Side-chain substitutions in a minibinder against a YbaY family lipoprotein

The target sequence comes from a YbaY family lipoprotein of an unclassified Isoptericola: MRVHARVFAADGAVPTPGASVTVRVLDVSRADASSVRLAETSRDVDAVDGPDGGVVVDLDLTAPDPRADCAVAAHVDVDGSGDVTPGDLVTVQHVGLDLGADEQTLDVPVRRVAG

The starting binder has 72 residues: GSSSYDRVYLVPKKKDGSVDIDKGNAKRSEDPEIFIKFLKKMQGPKITDEIALALAEENIKDGYVAVLVKVN

Computed backbone of the complex, before any changes:
Amino acid sequence: MRVHARVFAADGAVPTPGASVTVRVLDVSRADASSVRLAETSRDVDAVDGPDGGVVVDLDLTAPDPRADCAVAAHVDVDGSGDVTPGDLVTVQHVGLDLGADEQTLDVPVRRVAG
Amino acid sequence: GSSSYDRVYLVPKKKDGSVDIDKGNAKRSEDPEIFIKFLKKMQGPKITDEIALALAEENIKDGYVAVLVKVN
């Protein structure tokens, strides 16, 4: 299964060049358990990434169990800390994965952490 | 218990107050603790409780809601 995650800021601001964008595919089937990481990929924001297209991160994964419930999460690490810190951007809503698709493009909105 | 939920979906409300989640046995919540758990589930150990709370409060203010689903 191939996933093209288009990571974009809900307020129209794009990640700055030099930021690191991490995208994870998670099995979130159980609310009372930790998510299971199915795939994770990071890339740097290049100078050619533009506000119109956001930052596209491509992932390959073994197709999950079709009975699972899977989500996509993103973190834009602006200061290189590796942790979610003020000024970073993160997924703040459910972004579902289509388990019946061999290839899909997902819009993955992120929100800036205040402070 | 019969009041428990199996799945949590954090979603924005549309202008008419509806949500774009078609789940049968669903309840809605604006409890910040549910939002914090969702955010920690998405980001793992990278996010602190303090940051997760701040994001949850902003999301509630912006009309986000947790949809709680019981599956079988």
């Amino acid at each position: 299964m191939r996933v093209h995650a288009r990571v974009f800021a809900a307020d129209g601001a794009v990640p700055t060049p030099g930021a690191s964008v991490t995208v994870r595919v998670l099995d979130v089937s159980r609310a009372d358990a930790s998510s299971v990481r199915l795939a994770e990929t990071s890339r740097d924001v290049d100078a050619v990434d533009g506000p119109d297209g956001g930052v596209v991160v491509d992932l390959d994964l073994t197709a999950p169990d079709p009975r699972a419930d899977c989500a996509v999460a993103a973190h834009v690490d602006v200061d290189g800390s590796g942790d979610v810190t003020p000024g970073d951007l993160v997924t703040v809503q459910h972004v579902g994965l289509d388990l019946g698709a061999d290839e899909q493009t997902l819009d993955v909105p992120v929100r800036r952490v205040a402070g | 218990g019969s009041s428990s939920y199996d799945r949590v979906y954090l979603v924005p409300k549309k202008k008419d107050g509806s949500v774009d989640i078609d789940k049968g046995n669903a309840k809605r919540s604006e409890d910040p603790e549910i939002f914090i758990k969702f955010l920690k589930k998405m980001q793992g150990p990278k996010i602190t409780d303090e940051i997760a709370l701040a994001l949850a409060e902003e999301n509630i203010k912006d009309g986000y809601v947790a949809v709680l689903v019981k599956v079988n």

The binder's first strand runs past target A31, D69 and H94. Its first helix rests on a largely nonpolar surface that includes target L26, A73 and V92, while its second helix meets target R111 and V113. All structures and binding effects described here are computed, and would need confirming by experiment.

The first variant combines R7K and Y9E, and predicted binding is reduced. Binder R7 loses its salt bridge to target D69, and Y9 its hydrogen bond to the same residue. The backbone bond to target H94 moves from binder L10 to V8, suggesting that the strand slips without these anchors.

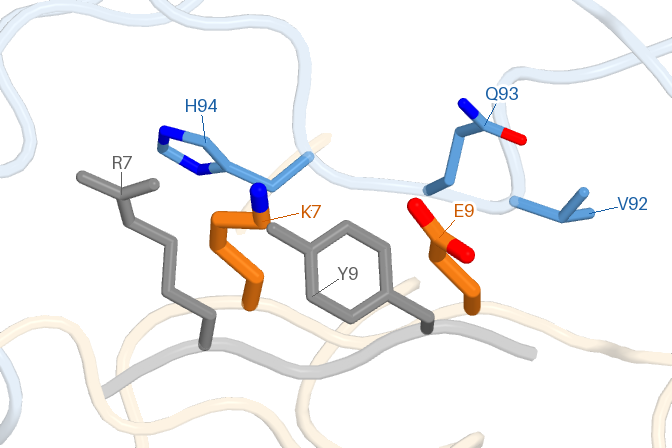
R7K and Y9E near target V92, Q93 and H94, with the old binder laid onto the new pose, old side chains gray, new ones orange and target residues blue. Each close-up shows one of several predicted models, with close polar atoms joined by dashes; the description keeps to bonds found in a majority of the models.

With D6L and E58D, predicted binding is essentially unchanged. Binder position 6 bonds to target A31 through its backbone, which leucine preserves. The shorter D58 gives up a salt bridge to target R111, apparently at little cost.

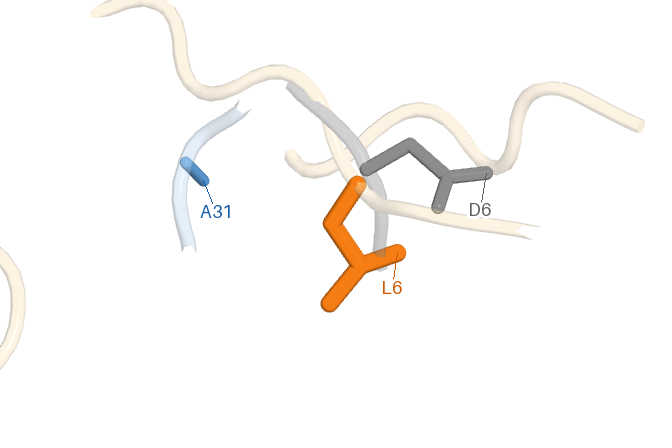
D6L beside target A31.

V11S with E58Q also leaves predicted binding about the same. Neither residue at binder position 11 steadily contacts the target. Q58 trades the salt bridge for hydrogen bonds to the backbone of target R112 and A114. The starting design is retained.

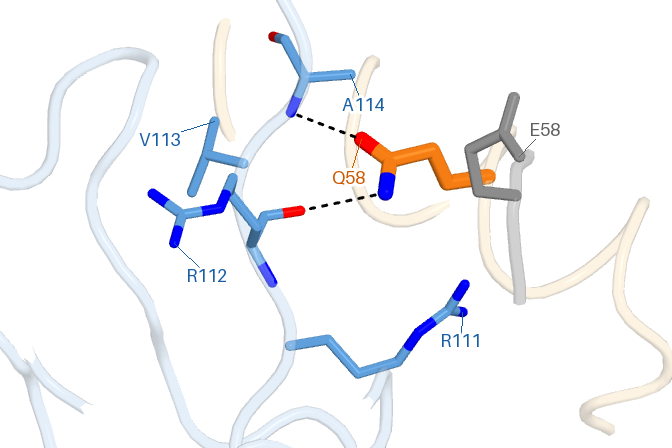
E58Q with target R111 through A114.

Pairing R7N with L10V improves predicted binding. Binder N7 leaves target D69 and hydrogen-bonds to the backbone of target A31. V10, a branched residue suited to strands, keeps the backbone bond to target H94 and adds packing against Q93. Either substitution could be responsible, and both are carried forward.

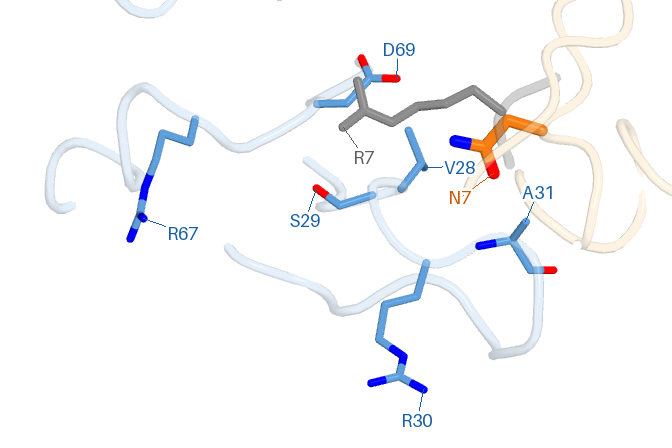
R7N near target V28 through A31 and D69.

On this new background, K46Y makes no appreciable difference to predicted binding. The ring adds contact with target R24, while the backbone bond to target V84, which needs no particular side chain, persists. Lysine stays.

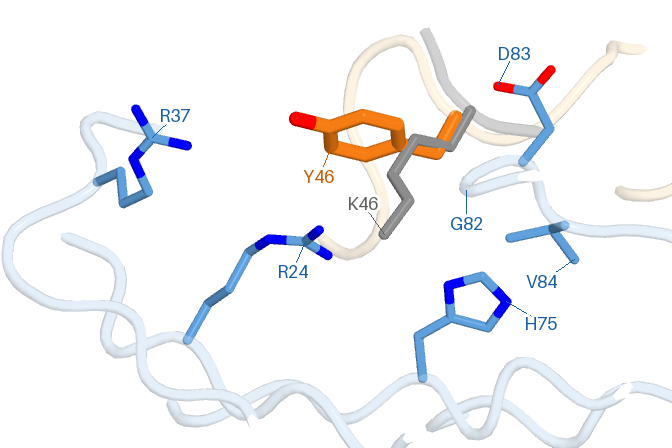
K46Y among target R24, H75 and V84.

P12G reduces predicted binding. Both residues only graze target Q93, so the contacts offer no explanation. Replacing rigid proline with flexible glycine may loosen the binder's first strand.

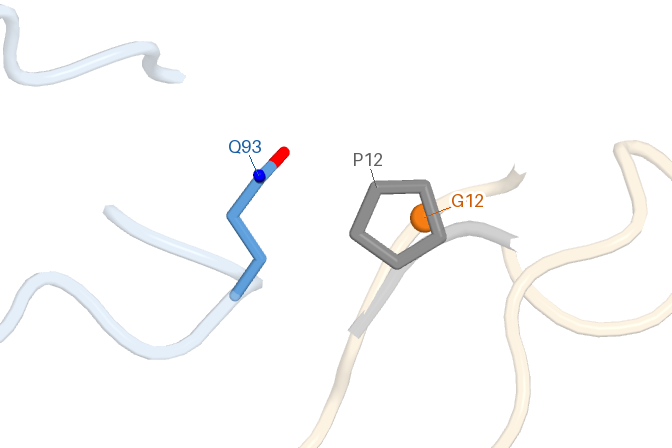
P12G beside target Q93.

When Y9H and L39S are made together, predicted binding is greatly reduced, and the binder cannot be placed reliably. The variant removes both the tyrosine that bonds to target D69 and the leucine that covers target V92. Either loss could matter.

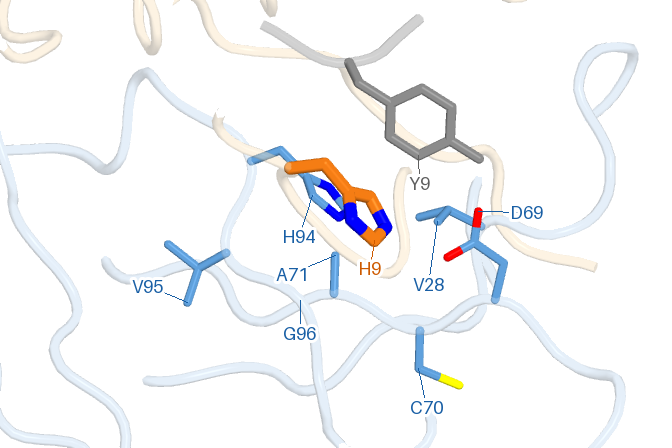
Y9H laid onto the earlier design's pose, near target D69 and H94.

The next variant carries N7V and Y9V, and predicted binding is reduced. Valine side chains cannot hydrogen-bond, so binder position 7 loses its bond to target A31 and position 9 its bond to target D69. V9 still touches target H94, but that packing seems insufficient.

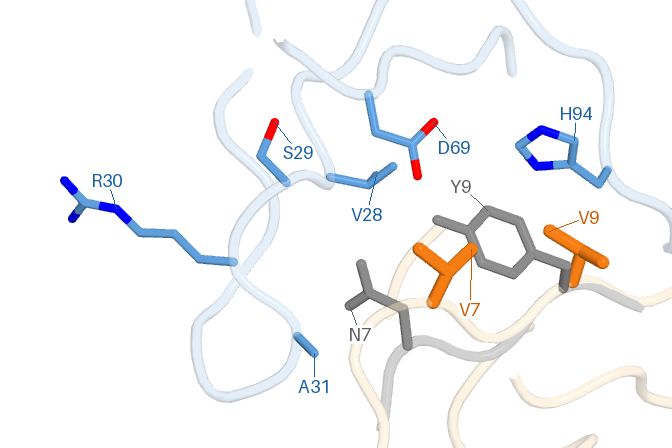
N7V and Y9V with target A31, D69 and H94.

Y9T with K41S greatly reduces predicted binding. Binder T9 contacts target H94 but not D69. S41 retains a backbone bond to target S35, yet lacks lysine's reach to target V28 and the backbone of R30 and A33. Shortening both side chains plausibly weakens two attachments at once.

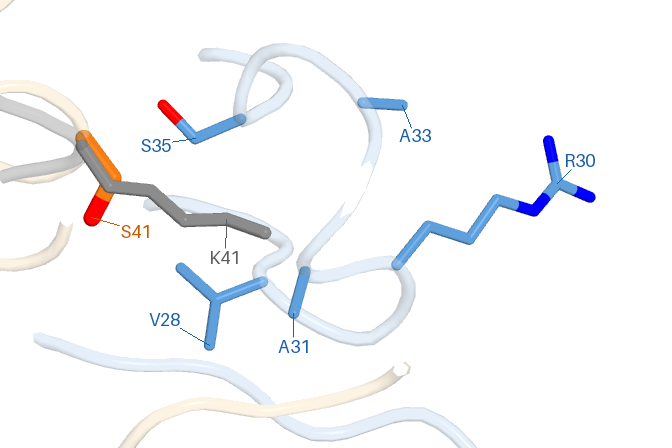
K41S near target V28, R30, A33 and S35.

After D62E, predicted binding is effectively unchanged, and the substitution is not kept. Binder positions 62 and 58 both lose salt bridges to target R111, suggesting that these charge pairs contribute little.

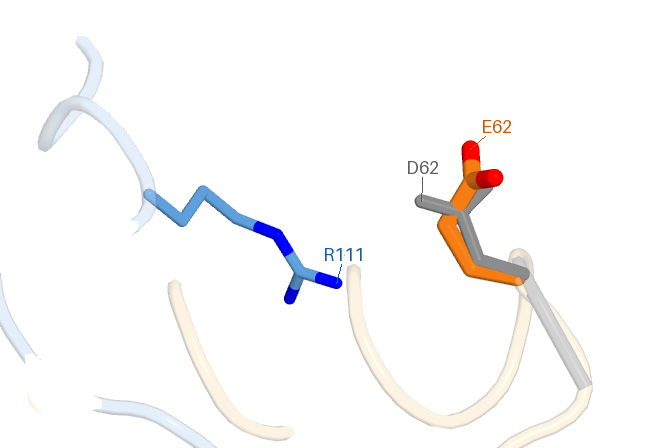
D62E beside target R111.

Y5H and K27R together improve predicted binding, and both enter the best design so far. Binder H5 touches target A31 and D32 more lightly than tyrosine does, and position 27 has no lasting target contact before or after. Binder N7 gains a hydrogen bond to the backbone of target S29, which may help, although neither substitution can be credited alone.

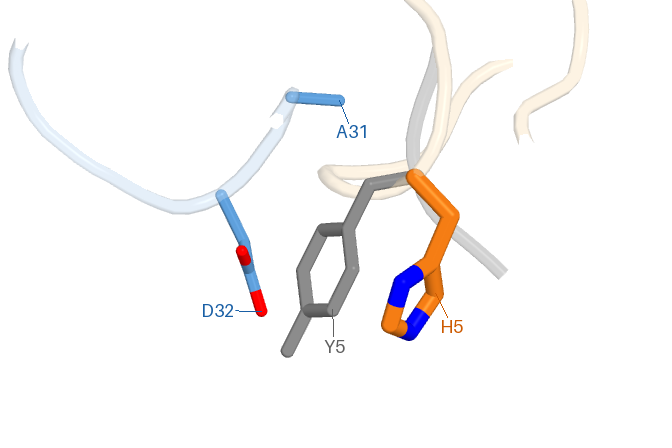
Y5H with target A31 and D32.

I34A improves predicted binding further and is carried forward. Neither side chain makes a stable target contact, so the effect is probably indirect. Alanine is small and favors helices, and may let the binder settle differently. Binder V10 gains packing on target V92, P12 on target Q93, and K37 bonds to the backbone of target A31, though binder K41 and I51 lose some contacts.

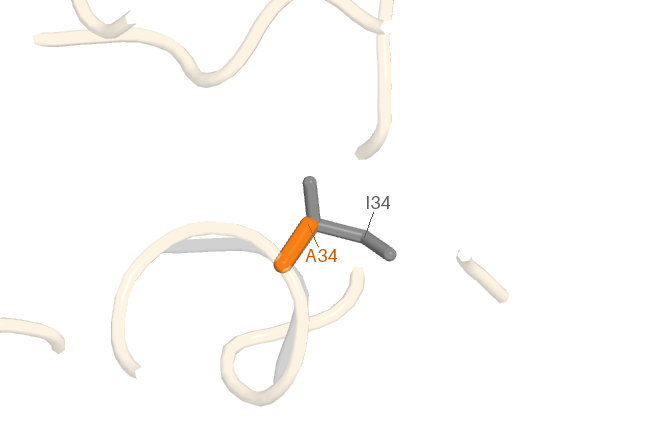
I34A, with no target residue close enough to draw.

Combining D6E with E58K leaves predicted binding much as it is, and neither is kept. Binder position 6 still only brushes target A31. K58 forms a salt bridge with target D11 but lies near the positive target R111, so attraction and repulsion may cancel.

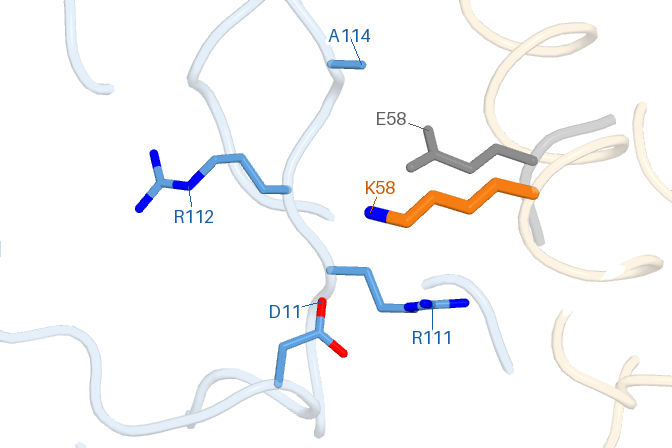
E58K near target D11 and R111.

With H5R and M42K, predicted binding is sharply reduced, and no dependable bound arrangement emerges. Binder H5 is peripheral, whereas M42 nestles against target L26, A71 and A73. Putting a charge on that nonpolar patch is the likelier cause, though it is not tested separately.

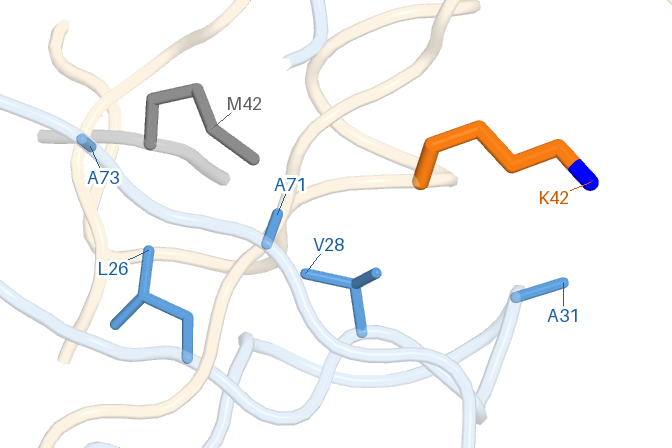
M42K laid onto the earlier design's pose, near target L26, A71 and A73.

S4D plus N59W reduces predicted binding. Binder D4 adds a backbone bond to target D32, while W59 replaces a hydrogen bond to target R111 with packing. Binder V10 and L39 both lose contact with target V92, perhaps crowded out by the bulky ring.

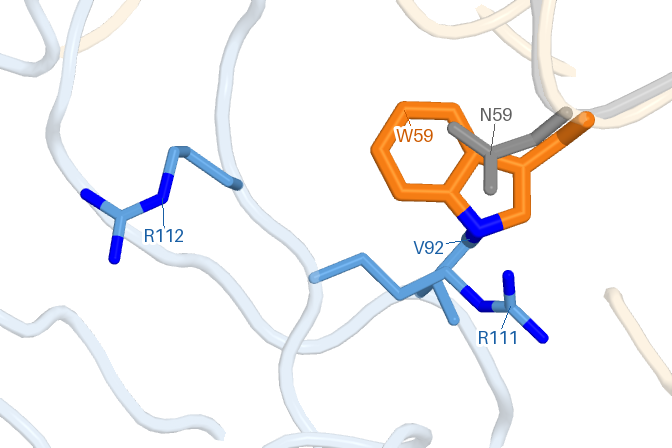
N59W with target V92, R111 and R112.

V10Q and K46F bring a large reduction in predicted binding. Binder Q10 loses valine's packing on target V92 and Q93 and its backbone bond to H94, and binder N7 releases target S29 and A31. F46 gives up target H75 but makes the same contacts as the tolerated tyrosine, which points tentatively to V10Q.

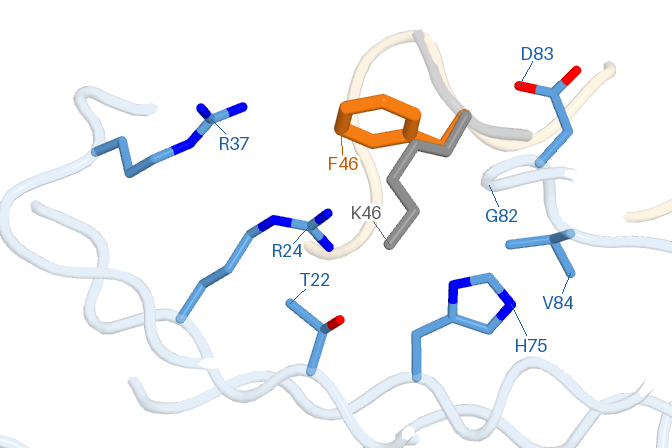
K46F among target R24, H75 and V84.

The best design overall carries Y5H, R7N, L10V, K27R and I34A, and its predicted binding is greatly improved over the start: GSSSHDNVYVVPKKKDGSVDIDKGNARRSEDPEAFIKFLKKMQGPKITDEIALALAEENIKDGYVAVLVKVN

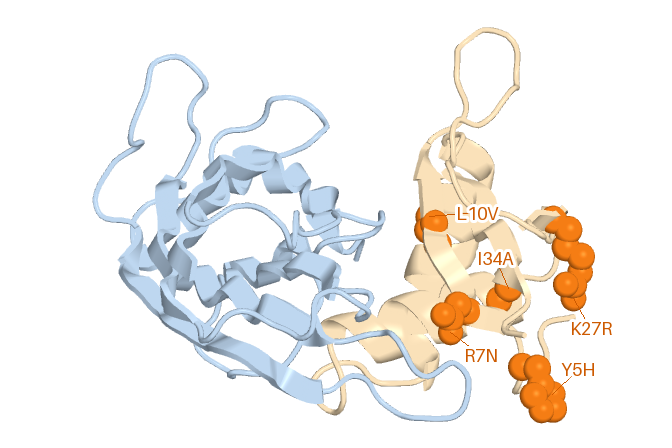
The final complex, with the target pale blue, the binder pale orange and side chains that differ from the start as orange spheres.

The predictions favor a binder whose first strand is held at several points. Asparagine at position 7 bonds to the backbone of target S29 and A31, and valine at 10 packs on target V92 and Q93 while pairing with H94. Tyrosine at 9 reaches both target D69 and H94. Every variant replacing it fares worse, although each also carries another substitution.

In the first helix, the favored design sets nonpolar F38 and L39 against target V92, and M42 against target L26, A71 and A73. Long polar side chains at binder positions 41 and 43 reach the target backbone, and alanine is preferred to isoleucine at 34. Binder positions 6, 58 and 62 appear tolerant, so salt bridges to target R111 seem a low priority. The predictions argue against glycine at binder position 12 and, less certainly because the substitutions are paired, against charge at 42, bulk at 59, glutamine at 10 and smaller side chains at 9, 39 or 41.